# Fitting a nanobody to a Mycobacteriales lipase family protein

Let's begin with the surface our nanobody covers. It lies on a lipase family protein from Mycobacteriales and consists mostly of helices, with a few loop residues. Charged and polar side chains mingle there with hydrophobic ones.

Here is the target: MTDFQGTEAPGRLPYLQPIPQAHAVLDAARAAISVGAVDRRAPVGIWGYSQGGGAAAAAAEQAKSYAPELNIRGSVVGAPPTNPARTMMFNEGKLAAGVIGYFVNGVRAEYPQLAPKIDAKLNSQGRDFLRKTAGECLVGSVVGHYFRSTKGMTVSGRPLIEELASDPEINSVFQSFVMGRTAPSHPVLLMQNVNDDVVPADDANATADAWKRGGTNVARANINTPSLPSIGHTVGLVTGNIAVNWLAGRLTQ

And here is the starting binder: DVQLVESGGGLVQPGGSLRLSCAASGFVFSLYAMGWFRQAPGKEREFIGAINNGDGSTYYAISERGRFTISRDNSKNTLYLQMNSLRPEDTAVYYCAAKLFGTYPYDSEKDYNYWGQGTLVTVSS

In silico complex, binder last:
């Protein structure tokens, strides 16, 4: 595991924005080389979980085109939201529904030209939801928004993600976040709970399958525990020793 | 309110044909991939096939894919299942379902956001 693994802190950062996150991950490795902290040929490993898993997946896809000089030996992607808009809809009305606010705030911040369109679809409850989730941690979001439906937050009465996707320009941005189109040129380990109740495991499996068809060496480490609200997602964090051991094996040379 | 309402079920003789419809309302139909599932008495629900919301590509999971055809009409918010050469083992309750942004896999029930109530198809002489 390297210190520059894949995630920025939540908040104003571009939550679930694959390309900015990929570049940030890869540029961190470049910066370490540039300042002489590591040899330019040093083996590099990428590892992230949840949002960080998405960032790691995006970095794995972009590595060859964006940072071909980096000696990347492997990536571990844990519970990665590889189709972010679908992940958000998966959380509609569920315990972690507050993450929808994080996502929309992130899109709004990264694509300021879309902010008027996004804002026009919100009623007063929707504007309040985005404001509150901009300042909340995950625990506060679960407590404040558990099982919350976003239907009451839109002018149309539709769920927020569906309402936003009905605008072709916004939907084009959502579709640009979907991973699986570019096969990583190095080995990848996918780690997840098959019963994850926050990040749909089937979306990550579909991405891994697309990577395999594209020639990537993809290994999988699955947990199968009962799905209790939010526990199915957080239980996946206990596989950290598997991730560290696998990645250490990639980095030895 | 979201509704998926199947119709067109009924009694049909072996070798016959039947066309099921699924009328959708309360959501933006064109954003959803649509799937057909069925559940025979005493059995688990099984995937029949799906149709993509983008290019209209179809995917069939059952071995008799030449007998069943899935189509959709976005202008009428309607999904169709044409079933030909029906057999007694096709007797089941048939359900339509909707999945936002139709990406593979299509056969995982937990990925579908909305479900219909089902329509009974009975194939018997």
């Amino acid at each position: 595991m390297t210190d520059f693994q894949g995630t920025e802190a939540p908040g104003r950062l571009p939550y679930l924005q694959p390309i900015p996150q990929a570049h940030a991950v890869l540029d961190a490795a470049r910066a370490a080389i540039s300042v002489g902290a590591v040899d330019r040929r040093a083996p590099v490993g990428i590892w992230g979980y949840s949002q960080g898993g998405g960032a790691a997946a995006a970095a794995a896809e972009q590595a060859k085109s964006y940072a071909p000089e980096l000696n990347i030996r492997g990536s571990v992607v844990g519970a990665p939201p590889t189709n972010p808009a679908r992940t958000m809809m998966f959380n509609e009305g569920k315990l972690a529904a507050g993450v929808i606010g994080y996502f929309v705030n992130g899109v709004r911040a990264e694509y300021p030209q879309l902010a008027p369109k996004i804002d026009a679809k919100l009623n007063s409850q929707g504007r309040d939801f985005l404001r509150k989730t901009a300042g909340e941690c995950l625990v506060g979001s679960v407590v404040g928004h558990y099982f919350r439906s976003t239907k009451g937050m839109t002018v149309s009465g539709r769920p927020l993600i569906e309402e936003l996707a009905s605008d072709p320009e916004i939907n084009s941005v959502f579709q640009s976040f979907v991973m699986g189109r570019t096969a990583p040129s190095h080995p990848v380990l996918l780690m997840q709970n098959v019963n994850d109740d926050v990040v749909p495991a089937d979306d990550a499996n579909a991405t891994a399958d697309a990577w395999k068809r594209g020639g990537t060496n993809v290994a999988r480490a699955n947990i199968n525990t009962p799905s209790l609200p939010s526990i199915g997602h957080t239980v996946g964090l206990v596989t950290g020793n598997i991730a560290v051991n696998w990645l250490a094996g990639r980095l030895t040379q | 309110d979201v509704q998926l309402v199947e119709s067109g079920g009924g009694l049909v003789q072996p070798g016959g044909s039947l066309r099921l419809s699924c009328a959708a309302s309360g959501f933006v139909f064109s954003l959803y991939a649509m799937g057909w599932f069925r559940q025979a008495p005493g059995k688990e629900r099984e995937f029949i096939g799906a149709i993509n919301n983008g290019d209209g590509s179809t995917y069939y999971a059952i071995s008799e894919r030449g007998r069943f055809t899935i189509s959709r009409d976005n202008s009428k918010n309607t999904l169709y299942l044409q079933m030909n050469s029906l057999r007694p083992e096709d007797t089941a309750v048939y359900y339509c379902a909707a999945k936002l942004f139709g990406t593979y896999p299509y056969d995982s029930e937990k990925d579908y956001n909305y479900w219909g109530q089902g329509t009974l198809v009975t194939v018997s002489s």

All the structures and outcomes we discuss are computed predictions about the interface, not measurements. Each step modifies the best design so far, which we call the template. Residues are numbered sequentially along each chain, without an antibody scheme. The binder meets the target through its CDR1 and CDR3 loops.

## 1. Positions 28, 101 and 105

Val28 to Arg, Phe101 to Leu and Pro105 to Asn: probably a worse binder. In the template, CDR1's Val28 rests against the target's Arg158 and Glu162. In CDR3, Phe101 lies against target Ala85, Arg86, Ala165 and Asn171, and Pro105 against target Asp202. The variant cannot be placed reliably, so we can only suspect repulsion between arginines, or the loss of a broad aromatic ring.

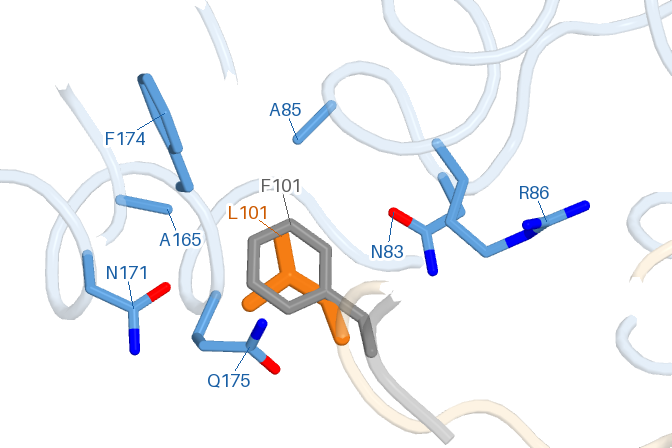
Phe101 to Leu near target Ala85, Arg86, Ala165 and Asn171, with the old side chain gray, the new one orange and target residues blue. Throughout, dashed lines are the polar contacts of just the one model drawn; a bond that most other predictions lack is treated as absent in the text.

## 2. Positions 100 and 111

Changing Leu100 to His and Asp111 to Glu is expected to weaken binding. The template's Leu100 touches target Met89, and its backbone hydrogen-bonds to target Arg86. Asp111 sits near the target's acidic Asp202 and Asp203. The new contacts are uncertain, but histidine may be too polar beside methionine, and glutamate keeps the negative charge.

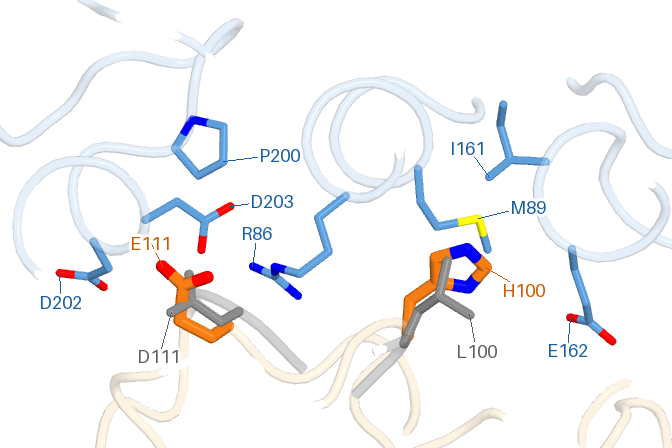
Leu100 to His and Asp111 to Glu, overlaid on the template's pose near target Arg86, Met89 and Asp202.

## 3. Positions 27 and 28

Change Phe27 to Ser and Val28 to Lys, and predicted binding ends up weaker. Phe27 only grazes target Glu162, though its ring might support CDR1 itself. Lysine would bring positive charge toward target Arg158. Without a dependable structure, both explanations stay tentative.

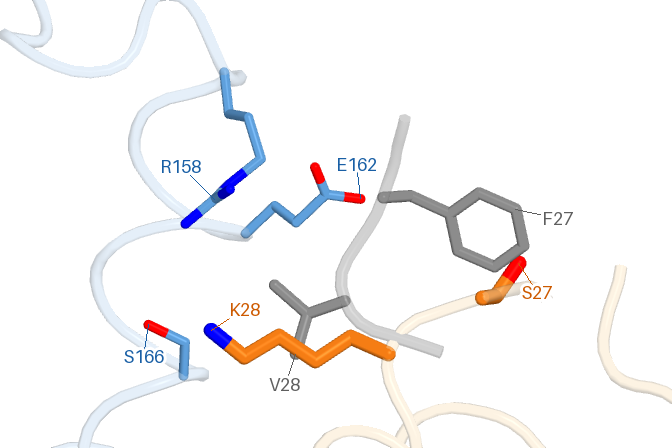
Val28 to Lys and Phe27 to Ser beside target Arg158, Glu162 and Ser166.

## 4. Positions 28, 101 and 114

Taken together, Val28 to Met, Phe101 to Glu and Tyr114 to Ala appear to disfavor modelled binding. Tyr114 merely brushes the target, whereas Phe101 is well engaged, so trading that ring for a charge is a plausible cost. However, the variant's placement is unclear and no change is isolated.

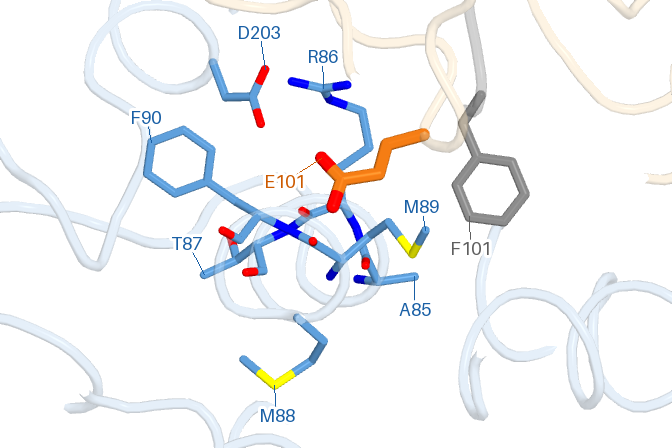
Phe101 to Glu, overlaid on the template's pose near target Ala85, Arg86 and Met89.

## 5. Positions 28 and 110

Carrying Val28 to Ile and Lys110 to Arg, the binder is predicted to attach more firmly. Isoleucine keeps valine's packing against target Arg158 and Glu162, plus the backbone hydrogen bond to the latter, and offers a little more hydrophobic surface. Lys110 hydrogen-bonds to the backbone of target Val194; arginine instead touches and hydrogen-bonds to target Asn195. Either change could be responsible, and both enter the template.

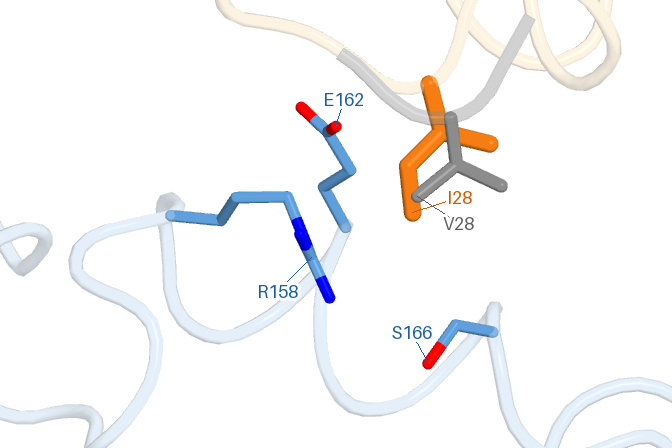
Val28 to Ile beside target Arg158, Glu162 and Ser166.

## 6. Positions 32, 111 and 114

So here's the deal with Tyr32 to His, Asp111 to Leu and Tyr114 to Pro: computed binding is far worse. The template's Tyr32 leans on target Glu162 and hydrogen-bonds to it. The shorter histidine may not reach, and proline could distort the base of CDR3. With no trustworthy structure, any benefit from removing Asp111's charge stays hidden.

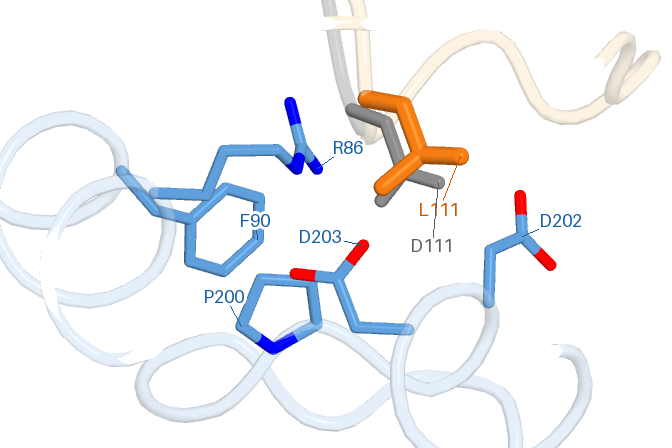
Asp111 to Leu, overlaid on the template's pose near target Pro200, Asp202 and Asp203.

## 7. Positions 101, 108 and 111

Phe101 to Gln, Ser108 to His and Asp111 to Glu: a worse binder, by prediction. Yet polar contacts abound. Gln101 hydrogen-bonds to target Asn171 and Gln175. His108 retains serine's hydrogen bond to target Asp202, which also gains a salt bridge with binder Lys99. Glu111 bonds to the target backbone at Ala201 and Asp202, although the like charges remain close. Perhaps these gains cannot repay the lost packing of Phe101.

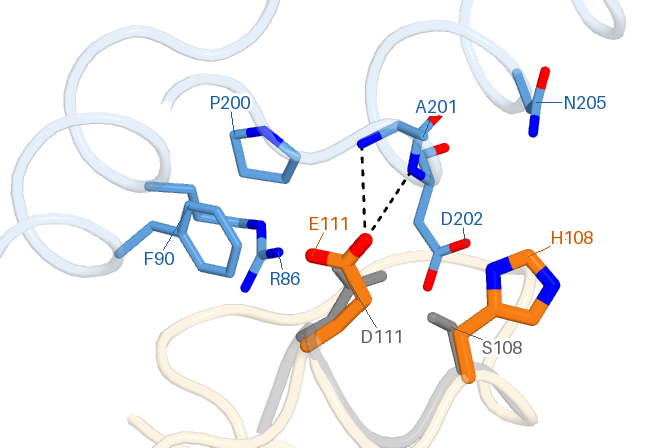
Asp111 to Glu and Ser108 to His beside target Pro200, Ala201 and Asp202.

## 8. Positions 31, 103 and 111

Changing Leu31 to Phe, Thr103 to Arg and Asp111 to Glu is expected to weaken binding sharply. Leu31 rests on target Ala165, where a ring may be too bulky. Thr103 skims target Arg86, which could repel an arginine. The variant has no reliable placement to confirm either idea.

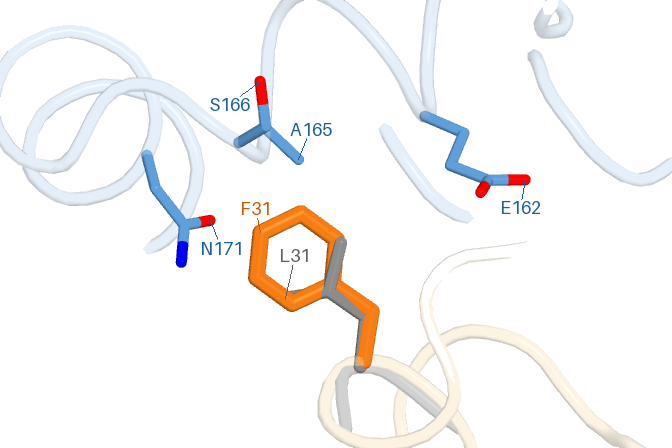
Leu31 to Phe, overlaid on the template's pose near target Glu162, Ala165 and Ser166.

## 9. Positions 100, 106 and 110

Change Leu100 to Phe, Tyr106 to Ser and Arg110 to Lys, and predicted binding ends up stronger. Where leucine packs against target Met89, phenylalanine also reaches Ala85, Arg86, Ile161, Glu162 and Ala165, keeping the backbone hydrogen bond to Arg86. The ring seems to fill a partly hydrophobic space between helices.

Tyr106 makes no lasting contact, whereas serine hydrogen-bonds to target Asp202. Lys110 returns from target Asn195 to the Val194 backbone. Elsewhere, binder Leu31 and Phe101 pick up target Ser166 and Gln175 respectively, while binder Pro105 leaves target Asp202. We cannot divide the credit, and all three changes enter the template.

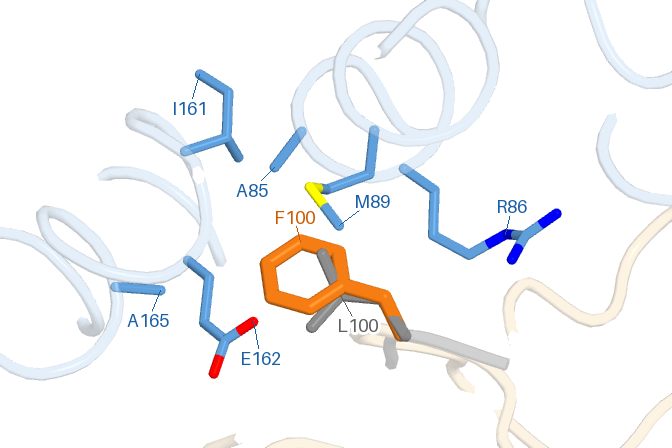
Leu100 to Phe among target Ala85, Arg86, Met89, Ile161, Glu162 and Ala165.

## 10. Positions 32 and 104

Taken as a pair, Tyr32 to Met and Tyr104 to Met appear to disfavor modelled binding strongly. Methionine lacks the hydroxyl that suits Tyr32 to target Glu162, and the ring that Tyr104 offers target Ala206. Either loss might matter, and the new arrangement is uncertain.

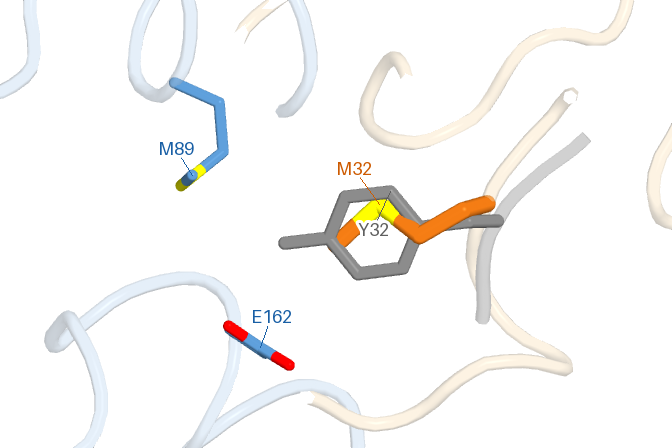
Tyr32 to Met beside target Met89 and Glu162.

## 11. Positions 28 and 101

Carrying Ile28 to Thr and Phe101 to Met, the binder is predicted to attach less firmly. Threonine adds hydrogen bonds to target Arg158 and Glu162 but stops packing against the arginine. Phe101 covers target Ala85, Arg86, Asn171, Phe174 and Gln175, with a backbone hydrogen bond to Asn83; methionine retains only Gln175. Again, new hydrogen bonds seem a poor exchange for packing.

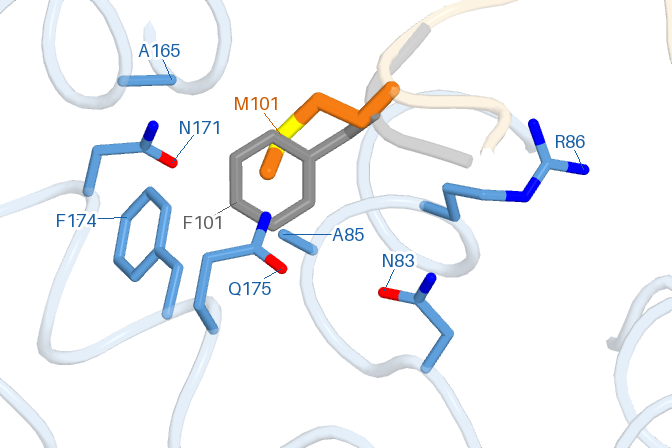
Phe101 to Met near target Ala85, Arg86, Asn171, Phe174 and Gln175.

## 12. Positions 100 and 101

Here's the story with Phe100 to Asp and Phe101 to Arg: computed binding is far worse. The template's rings cover the target's hydrophobic Ala85, Met89, Ile161 and Phe174. No convincing complex emerges for the variant, but burying charges there would presumably be costly, since they must shed water.

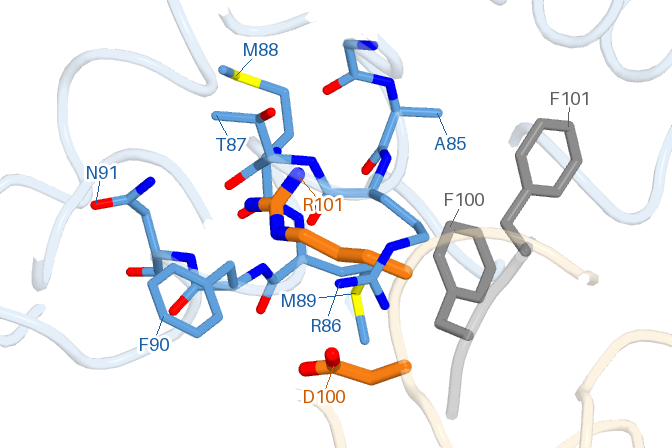
Phe100 to Asp and Phe101 to Arg, overlaid on the template's pose near target Ala85, Arg86 and Met89.

## 13. Positions 28, 103 and 114

Ile28 to Glu, Thr103 to Met and Tyr114 to Ser: a much worse binder, by prediction. Thr103 and Tyr114 make only glancing contact, so suspicion falls on placing an acid beside target Glu162. Still, the variant's position is unresolved, and the other changes could reshape CDR3.

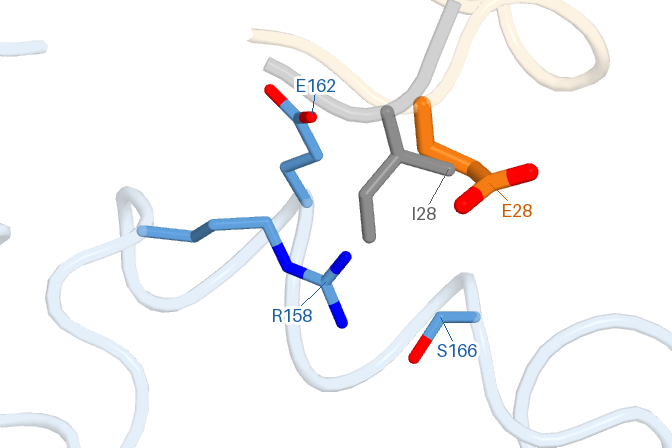
Ile28 to Glu beside target Arg158, Glu162 and Ser166.

## 14. Positions 28 and 102

Changing Ile28 to Val and Gly102 to Tyr is expected to weaken binding. Valine keeps isoleucine's partners. Gly102 grazes target Arg86, while tyrosine makes a backbone hydrogen bond to target Asn83. These contacts don't explain the decline; isoleucine's extra bulk or glycine's backbone freedom may matter.

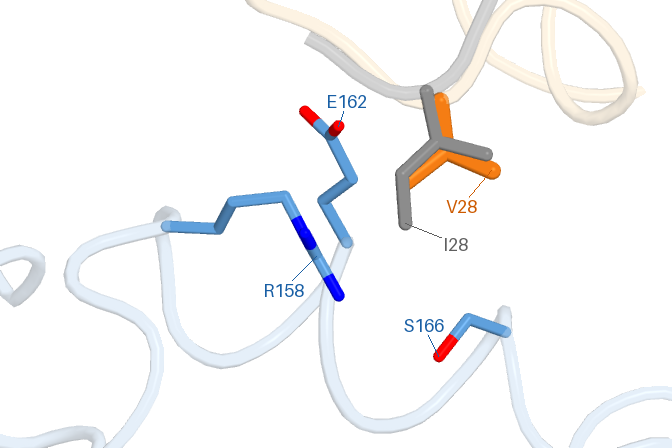
Ile28 to Val beside target Arg158, Glu162 and Ser166.

## What this surface asks of a binder

The best design is the template from step 9, carrying Val28 to Ile, Leu100 to Phe and Tyr106 to Ser. It is predicted to bind far better than the start, with moderate confidence in its interface.

Here is its sequence: DVQLVESGGGLVQPGGSLRLSCAASGFIFSLYAMGWFRQAPGKEREFIGAINNGDGSTYYAISERGRFTISRDNSKNTLYLQMNSLRPEDTAVYYCAAKFFGTYPSDSEKDYNYWGQGTLVTVSS

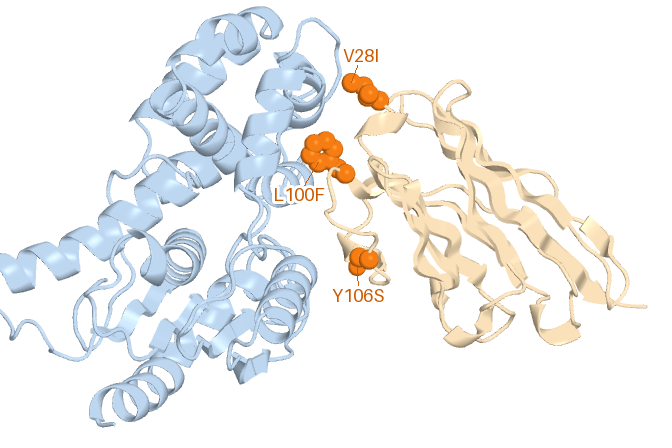
The whole complex, with the target pale blue, the binder pale orange and side chains that differ from the start as orange spheres.

Because changes always come in groups, our lessons about single positions are inferences. The predictions favor phenylalanines at binder positions 100 and 101, spread across the target's helices. In CDR1, they favor a branched hydrophobic isoleucine at 28, leucine at 31, and tyrosine at 32 to hydrogen-bond with target Glu162. Further along CDR3, they favor keeping Gly102 and Tyr104, with small polar serines at 106 and 108 facing target Asp202. Both lysine and arginine appear in improved designs at 110.

The predictions argue against charges at binder positions 28, 100 and 101, against replacing Tyr32, and against giving up aromatic packing for extra hydrogen bonds.